# Designing a minibinder against a Flavobacteriaceae DUF1697 protein

This site asks a binder to handle several kinds of chemistry at once. Glycine-rich loops offer mostly backbone, arginines and lysines bring positive charge, and tyrosines and small aliphatic residues supply patches of nonpolar surface. The target is a DUF1697 domain-containing protein from Flavobacteriaceae, and the binder is a 68-residue miniprotein. Every structure and binding effect described here is a computational prediction, with no experimental measurement behind it.

Target sequence: MNTYIALLRGINVGGHKKILMADLRLLFESLEFKNVKTYIQSGNILFKAPIENNGLQELIKQAIKNKYGWDIPVIILTPNKLDKLVKSSPFTNDQLEKSYFCFYQSKPKSENVTSLNKQQFIDEHFVATSTCVYIVYEKGAGRAKLTTNKMESTLNVSITARNYKTVSKLITLSKTL

Starting binder: SLIDRLDAFMYRLNGGSEIAAYDLPQFVHDFVEEHGIEDPDSMTLDQVVEFMRSIGVSEDDIEDFLNQ

The predicted pose of the binder on its target:
Amino acid sequence: MNTYIALLRGINVGGHKKILMADLRLLFESLEFKNVKTYIQSGNILFKAPIENNGLQELIKQAIKNKYGWDIPVIILTPNKLDKLVKSSPFTNDQLEKSYFCFYQSKPKSENVTSLNKQQFIDEHFVATSTCVYIVYEKGAGRAKLTTNKMESTLNVSITARNYKTVSKLITLSKTL
Amino acid sequence: SLIDRLDAFMYRLNGGSEIAAYDLPQFVHDFVEEHGIEDPDSMTLDQVVEFMRSIGVSEDDIEDFLNQ
């Protein structure tokens, strides 16, 4: 049994894709996952599964599509991968604490990562790697010019974002799952 | 619900930013934990207003929320 973290894009945010966390946990349990736990309502699920391959992403996507009719990005991480991503951030101290992480559903081509890194946005600092995009919005994320759609358009993969505080909590929760 | 109303209001206030929309669940979670509230759906209107102040929402915007 391995521990996984699923990040679902767009669940219960901005008034869209409303779902009770109890119903989401039941859906994951119906897929034979164990120790299912959600963190807040924004589509963060920790669980155990015997499957060691990347079939989890498609299995979960199909289950959500079947039950709710939504075709949404699903990102699967291990606690080790998430911890390494956070520890590799180019931001430190206060900048790290106010930063955002954009996780990839699939690995982007290296040329697309390079292309994104050549772009510049005033007061928005970011670094794209082969594993995620790290971002600080000096003027806040509410008026972001570097949007999820812009990053996806350049990277040619689906992504979902989380803030530092959410990511840190998911790492902590995963250690006692 | 009151939390659904808050979520929609903050999304609009933040210019429809998807990235910013992920902050609200985390900020509400921290507020309910700090104030001994059982869960977000248990918040009273007064508690929602106090929360909005705690995250820096202006009094004018809070008034707009109350009058929608």

The binder meets the target through its first two helices and the loop joining them. Each step makes two replacements in the best design so far, called the baseline, and is compared with it.

## The target's glycine loops and neighboring tyrosines

Step 1 combines D7Y and A21S. The binder's Asp7, in helix 1, hydrogen bonds to the backbone of target Gly14 and Gly15, while Ala21, in helix 2, only grazes target Val13 and Gly14. The pair is predicted to be strongly unfavorable for binding. Ser21 rests on Val13, but Tyr7 merely brushes target Gln41, and binder Tyr22 loses its packing on target Val13 and Ser42. A carboxylate suits exposed backbone amides, so losing it is a plausible cost.

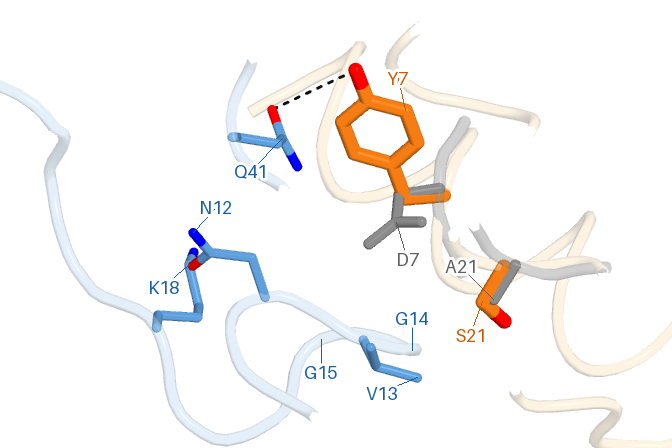
D7Y and A21S near target Val13, Gly14, Gly15 and Gln41, with old side chains in gray, new ones in orange and target residues in blue. Here and below, any dashes link polar atoms that lie close in one sampled model; the text follows the consensus of the predictions, so the two can differ.

Step 2 pairs D4W with A21F. Asp4, in helix 1, forms a salt bridge with target Lys18, and Ala21 sits at the edge of the same target loop. This variant is predicted to bind far more weakly than the baseline. No reliable pose emerges. Lost charge pairing and crowding by either ring are both possible causes.

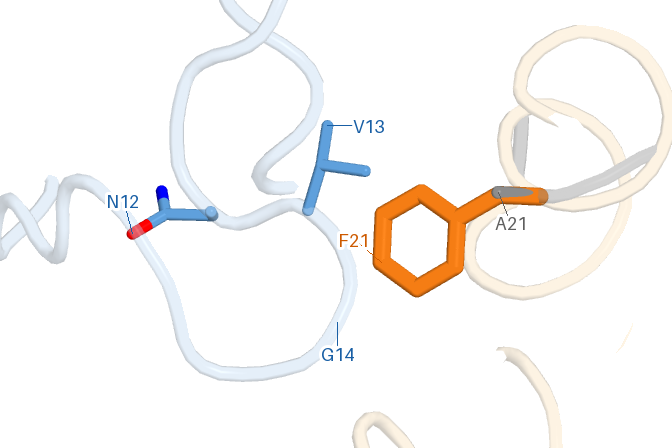
A21F beside target Asn12, Val13 and Gly14.

Step 3 makes S17Y and I19E. Ser17, in the binder's connecting loop, hydrogen bonds to the backbone of target Ala141 and lies against Gly142. Ile19, in helix 2, packs on target Tyr100 and Tyr137. After these replacements, predicted affinity is much lower, and the binder cannot be placed with confidence. A charge may suit the aromatic patch poorly, and tyrosine cannot easily copy serine's short hydrogen bond.

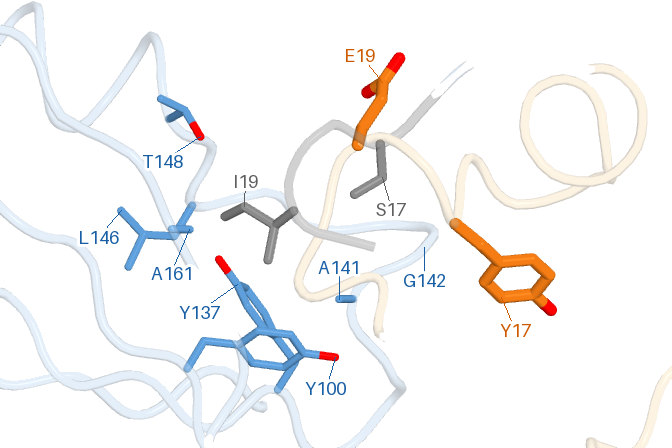
I19E and S17Y, laid onto the earlier pose, near target Tyr100, Tyr137, Ala141 and Gly142.

Step 4 introduces Y11N and E18L. Tyr11, in helix 1, lies on target Gly14, and Glu18, in helix 2, pairs with target Arg9. The combination is computed to be unfavorable for binding. The binder adopts a different pose, with Asn11 hydrogen bonding to target Tyr100 and Asn163, and Leu18 on target Val13. The lost ring and salt bridge may both help set the original orientation.

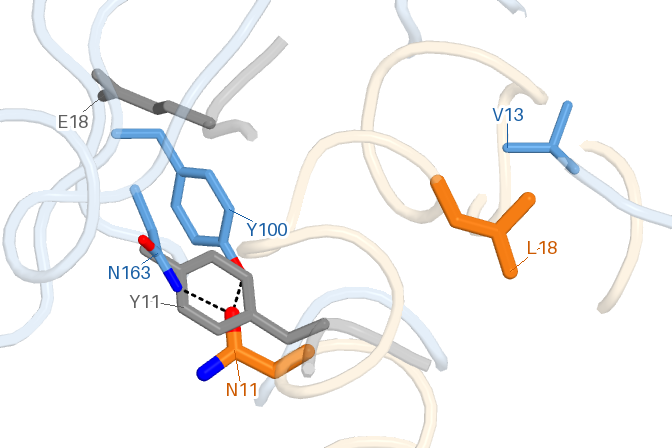
Y11N and E18L near target Val13, Tyr100 and Asn163, with the old binder laid onto the new pose.

Step 5 combines D7Y with I19L, changing the binder's link to the Gly14 and Gly15 backbone and its contact with the target tyrosines. The variant is expected to bind much more weakly than the baseline. Tyr7 packs on target Gln41 without the backbone bonds. Leu19 keeps target Tyr137 but trades Tyr100 for Thr148, and binder His29 loses its contact with target Tyr39. Both large setbacks involving D7Y point toward Asp7, though neither isolates it.

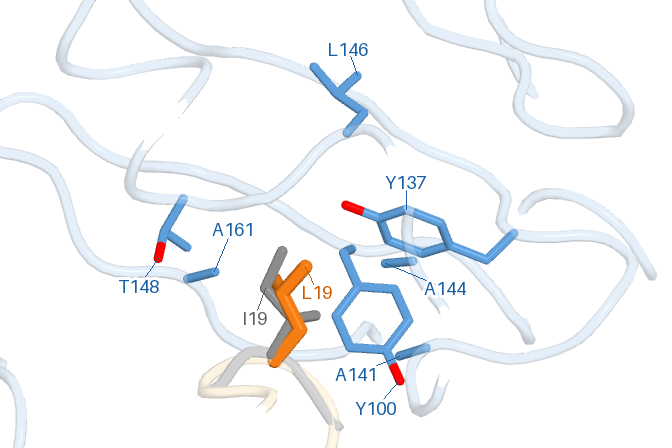
I19L among target Tyr100, Tyr137, Thr148 and Ala161.

Step 6 makes N14V and A20I. Asn14, in helix 1, rests on target Gly142, and Ala20, in helix 2, on target Ala141. Modelled affinity is far lower afterward, with no dependable pose. The binder may approach this loop too closely to accommodate branched side chains.

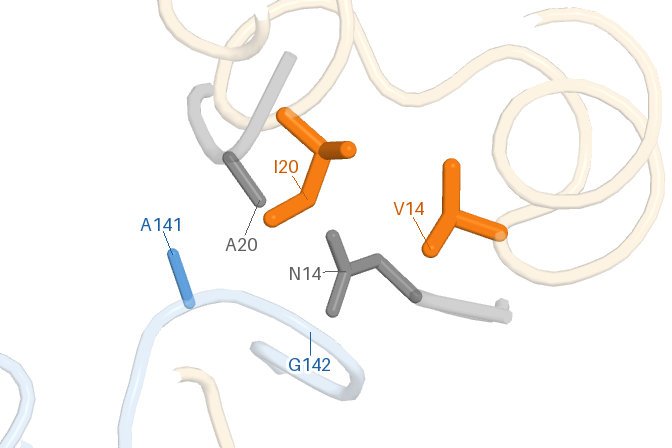
A20I and N14V beside target Ala141 and Gly142.

## The surface around target Arg162 and the adjoining loops

Step 7 pairs Y11H with Y22H. Besides the Tyr11 contact with target Gly14, this alters an extensive network in helix 2. Binder Tyr22 packs on target Val13, Ser42 and Arg162, and hydrogen bonds to Thr160, Arg162 and the Gly10 backbone. The replacements are predicted to be highly unfavorable for binding, and the pose becomes uncertain. Histidine is aromatic too, but probably lacks the reach to serve all of Tyr22's partners.

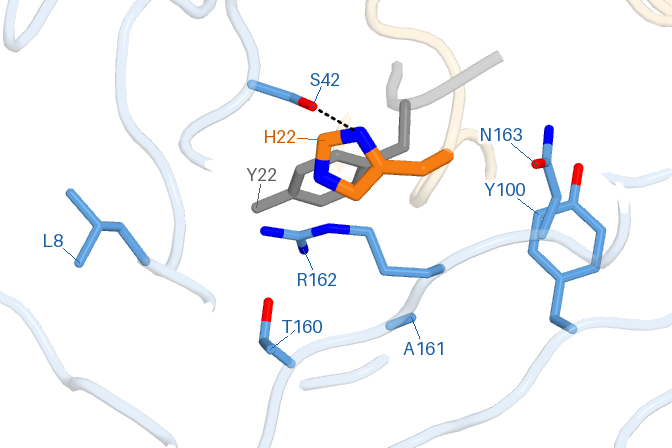
Y22H among target Ser42, Thr160, Ala161 and Arg162.

Step 8 combines Y22D, at the center of that network, with H29Q. His29, farther along helix 2, packs on target Tyr39 and Ile40. This variant is predicted to bind more weakly than the baseline. In a changed pose, Asp22 forms a salt bridge with target Arg162 and hydrogen bonds to Ser42, Thr166 and the Asn163 backbone. Gln29 moves to target Ala144 and Thr147. These polar contacts apparently do not repay the loss of the original arrangement.

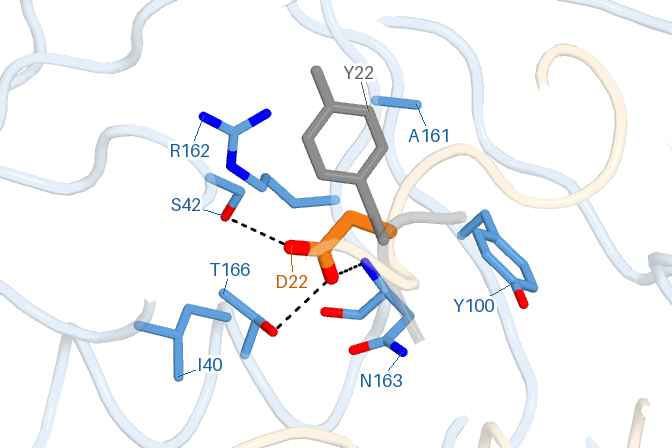
Y22D near target Ser42, Arg162, Asn163 and Thr166.

Step 9 introduces D7H and Y11I, replacing both helix 1 residues that touch target Gly14. Computed affinity is much lower, and no convincing placement is found. Histidine lacks aspartate's negative charge, and isoleucine lacks a flat face to lay against glycine. Either could matter.

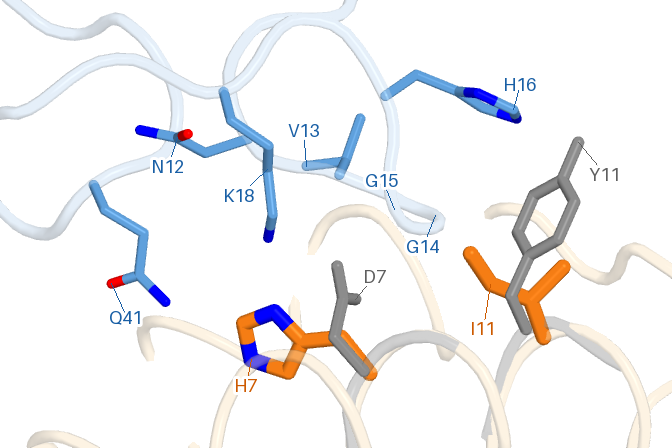
D7H and Y11I, laid onto the earlier pose, along target Val13, Gly14 and Gly15.

Step 10 makes I19F and Q26L. Ile19 contacts the target's Tyr100 and Tyr137. Gln26, in helix 2, hydrogen bonds to target Tyr39 and Thr166 and packs on Tyr39 and Lys165. Together the changes are predicted to be very unfavorable for binding. The model gives no trustworthy pose from which to assign a cause, although phenylalanine may be too bulky for the space isoleucine fills.

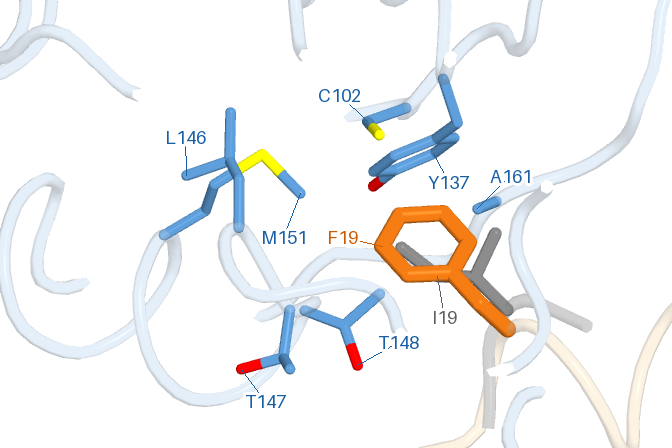
I19F near target Tyr137, Leu146, Thr148, Met151 and Ala161.

Step 11 pairs D7I with S17T. The binder's Asp7 and Ser17 both bond to target backbone, at Gly14 and Gly15 and at Ala141 respectively. The variant is expected to bind far more weakly than the baseline, and its placement is unresolved. Isoleucine's side chain cannot hydrogen bond, while threonine keeps a hydroxyl but adds a methyl that may crowd the contact.

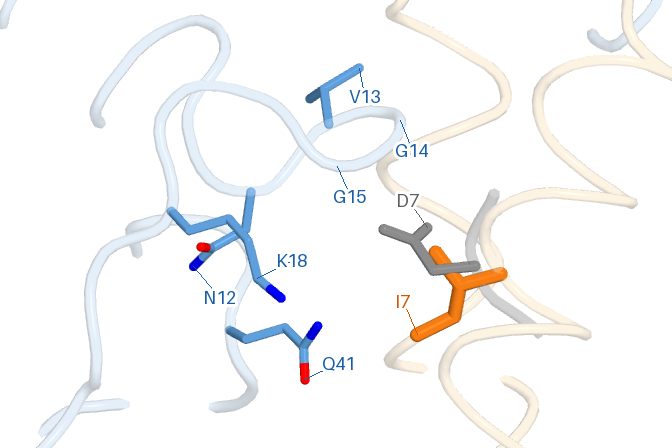
D7I beside target Asn12, Gly14, Gly15 and Lys18.

Step 12 combines D7E with A20I, lengthening the acid at target Gly14 and Gly15 and enlarging the residue on target Ala141. Predicted affinity is again much lower, without a reliable pose. Aspartate's exact reach may matter, but A20I also appears in step 6 and could account for the loss by itself.

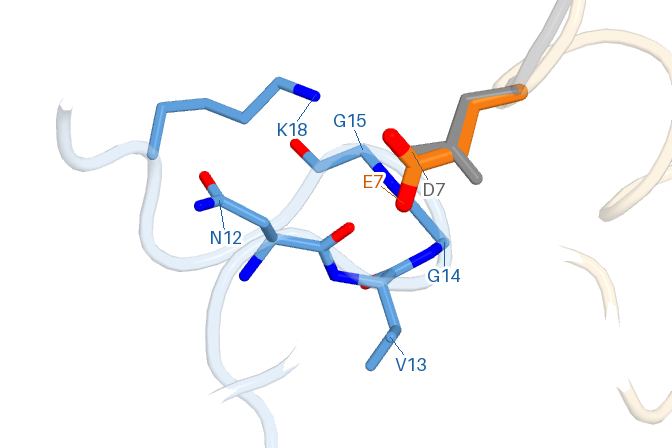
D7E, laid onto the earlier pose, near target Gly14, Gly15 and Lys18.

Step 13 makes E18A and Y22W. Binder Glu18 holds the salt bridge to target Arg9, and Tyr22 links the Gly10 backbone with Thr160 and Arg162. The pair is computed to be strongly unfavorable for binding. The pose changes, leaving Ala18 in slight contact with target Ile40 and Trp22 packed on Arg162 without hydrogen bonds. Taken with the histidine and aspartate variants, this suggests that position 22 depends on tyrosine's particular combination of ring and hydroxyl.

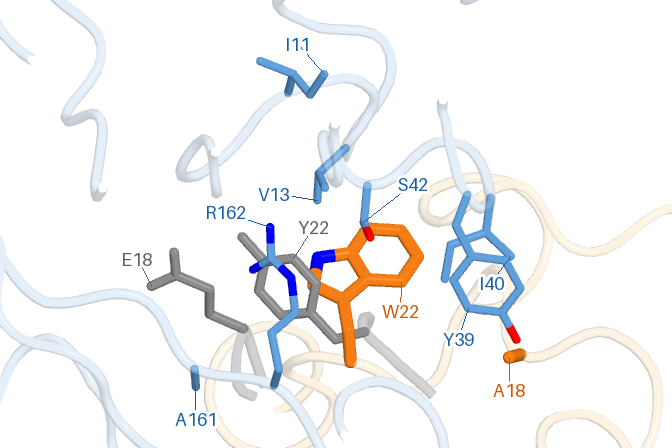
Y22W and E18A near target Val13, Ile40, Ser42 and Arg162.

## Target Ile40 to Ser42 and the rim at Gly142

Step 14 introduces P25Q and P40Q. Pro25, in helix 2, packs on target Ile40, Gln41 and Ser42, while Pro40, in a binder loop, has no lasting target contact. This variant is predicted to bind more strongly than the baseline, and both replacements are carried forward.

Gln25 still packs on target Gln41 and Ser42, and adds hydrogen bonds to Ser42 and the Asn12 backbone. Binder Gln40 hydrogen bonds to target Gln41. Elsewhere, binder Tyr11 gains target Val13 and Ile19 gains Ala141 and Ala161, while Asp7 loses its packing on Gly14. Glutamine offers polar groups that proline lacks, and removing a helical proline may also ease strain, but the two replacements share the credit.

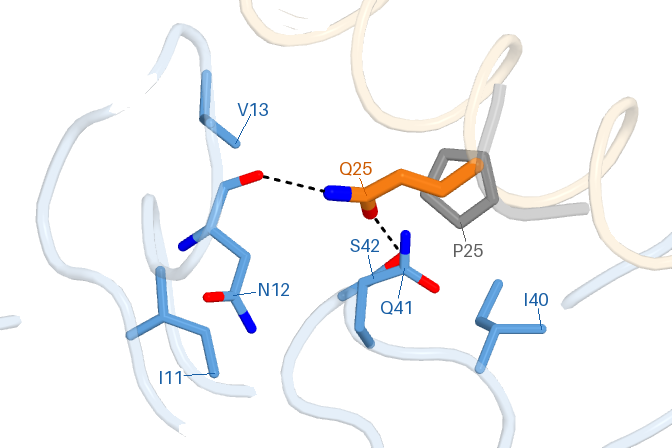
P25Q among target Asn12, Ile40, Gln41 and Ser42.

Step 15 pairs Y11E with L13M, both in helix 1. In the new baseline, Tyr11 covers target Val13 and Gly14, and Leu13 just reaches target Arg143. After these changes, modelled affinity is far lower and the pose is uncertain. Putting a charge in place of a ring on this uncharged surface is one likely cause.

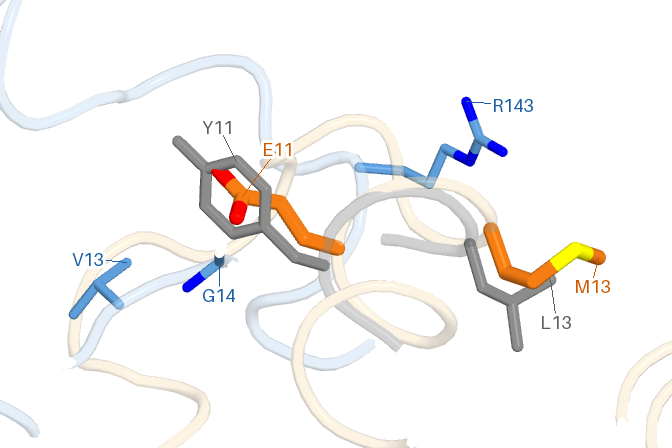
Y11E and L13M, laid onto the earlier pose, near target Val13, Gly14 and Arg143.

Step 16 combines Y11S with A20N, replacing the ring on target Val13 and Gly14 and the methyl on target Ala141. This is predicted to be highly unfavorable for binding. Ser11 hardly reaches Gly14. Asn20 packs on target Ala141 and Gly142 and hydrogen bonds to their backbone, but binder Ser17 loses its own bond to Ala141. The asparagine seems to displace an existing interaction, while serine gives up most of the tyrosine's coverage.

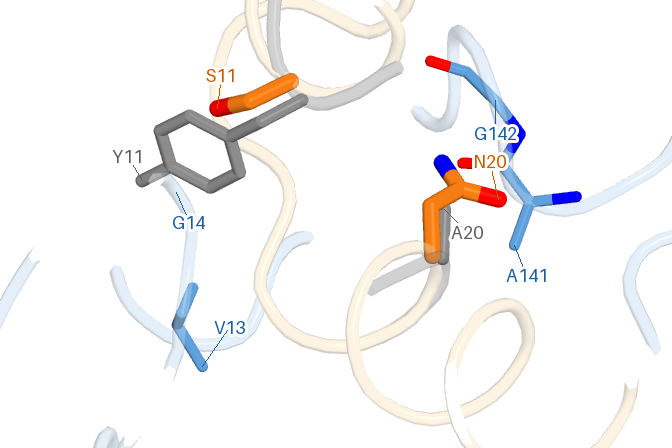
A20N and Y11S near target Val13, Gly14, Ala141 and Gly142.

Step 17 makes G15Q and Q26L. Gly15, in the binder's connecting loop, has no persistent target contact. In the current baseline, Gln26 hydrogen bonds to target Asn163 and packs on Lys165. The variant is expected to bind more strongly than the baseline, and both replacements are kept.

Leu26 packs on target Ile40 and Lys165, Gln15 skims target Gly142 and Arg143, and binder Glu18 adds packing on Arg9. Leucine plausibly suits Ile40 and the aliphatic stem of the lysine. Its presence here makes I19F the likelier problem in step 10, although the baseline and the partner replacement both differ.

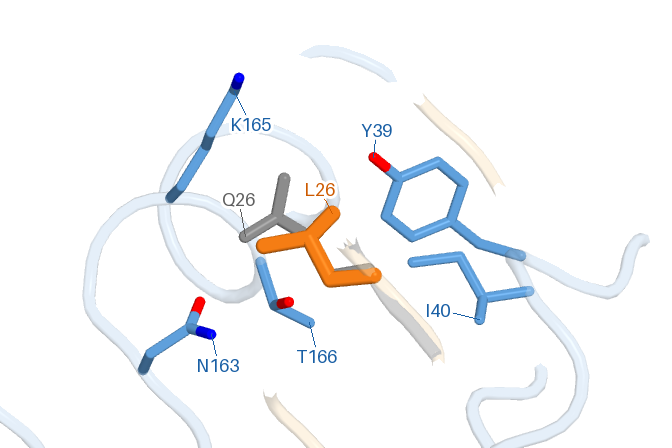
Q26L near target Ile40, Asn163 and Lys165.

Step 18 pairs N14L with F27D. Asn14 lies on target Gly142, and Phe27, in helix 2, makes no sustained target contact. Predicted affinity is lower afterward, so the baseline stands. Leu14 still touches Gly142, binder Ser17 gains packing there, and Asp27 does not engage the target. The contacts do not explain the loss, which might instead reflect a role for Phe27 in the binder's own fold.

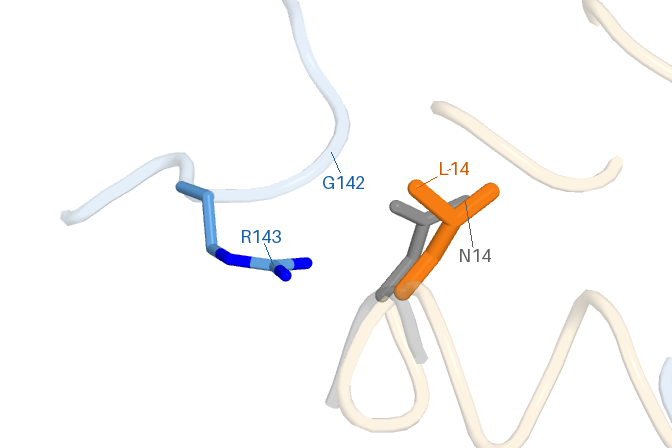
N14L beside target Gly142 and Arg143.

## The complete interface

The best design comes from step 17 and carries G15Q, P25Q, Q26L and P40Q. It is predicted to bind far better than the starting binder, with a confidently modelled interface. Of its new residues, Gln25 and Leu26 make steady target contacts. Gln25 now bonds to the backbone of target Ile11 as well as Asn12, while the Gln40 hydrogen bond from step 14 is no longer evident.

Final binder: SLIDRLDAFMYRLNQGSEIAAYDLQLFVHDFVEEHGIEDQDSMTLDQVVEFMRSIGVSEDDIEDFLNQ

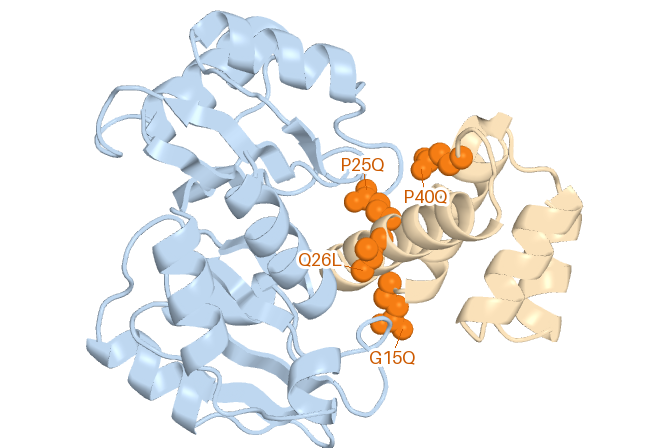
The whole final complex, with the target in pale blue, the binder in pale orange and side chains that differ from the start as orange spheres.

Because every replacement comes paired with another, the preference at any single position is an inference. The predictions favor a binder whose helix 2 carries the center of the interface. There they favor Tyr22 reaching the target's Gly10 backbone and Thr160, Ile19 against Tyr100, Tyr137 and Ala161, a polar amide at position 25 for Asn12 and Ser42, and an aliphatic side chain at position 26 for Ile40 and Lys165.

Along the target's loops, they favor Asp7 at the Gly14 and Gly15 backbone, Tyr11 over Val13 and Gly14, and small residues at binder positions 17, 20 and 21. The binder's Asp4, Glu18 and Asp30 pair with target Lys18, Arg9 and Lys165, and Asp23 hydrogen bonds to target Tyr100 and Asn163, though Asp23 and Asp30 are never varied.

The predictions argue against adding bulk beside the target's glycine loops, removing the acids that face Gly14 and Arg9, and substituting Tyr11, Ile19 or Tyr22, even with similar residues. They also give no support to new hydrogen bonds that come at the cost of the established pose or its existing contacts.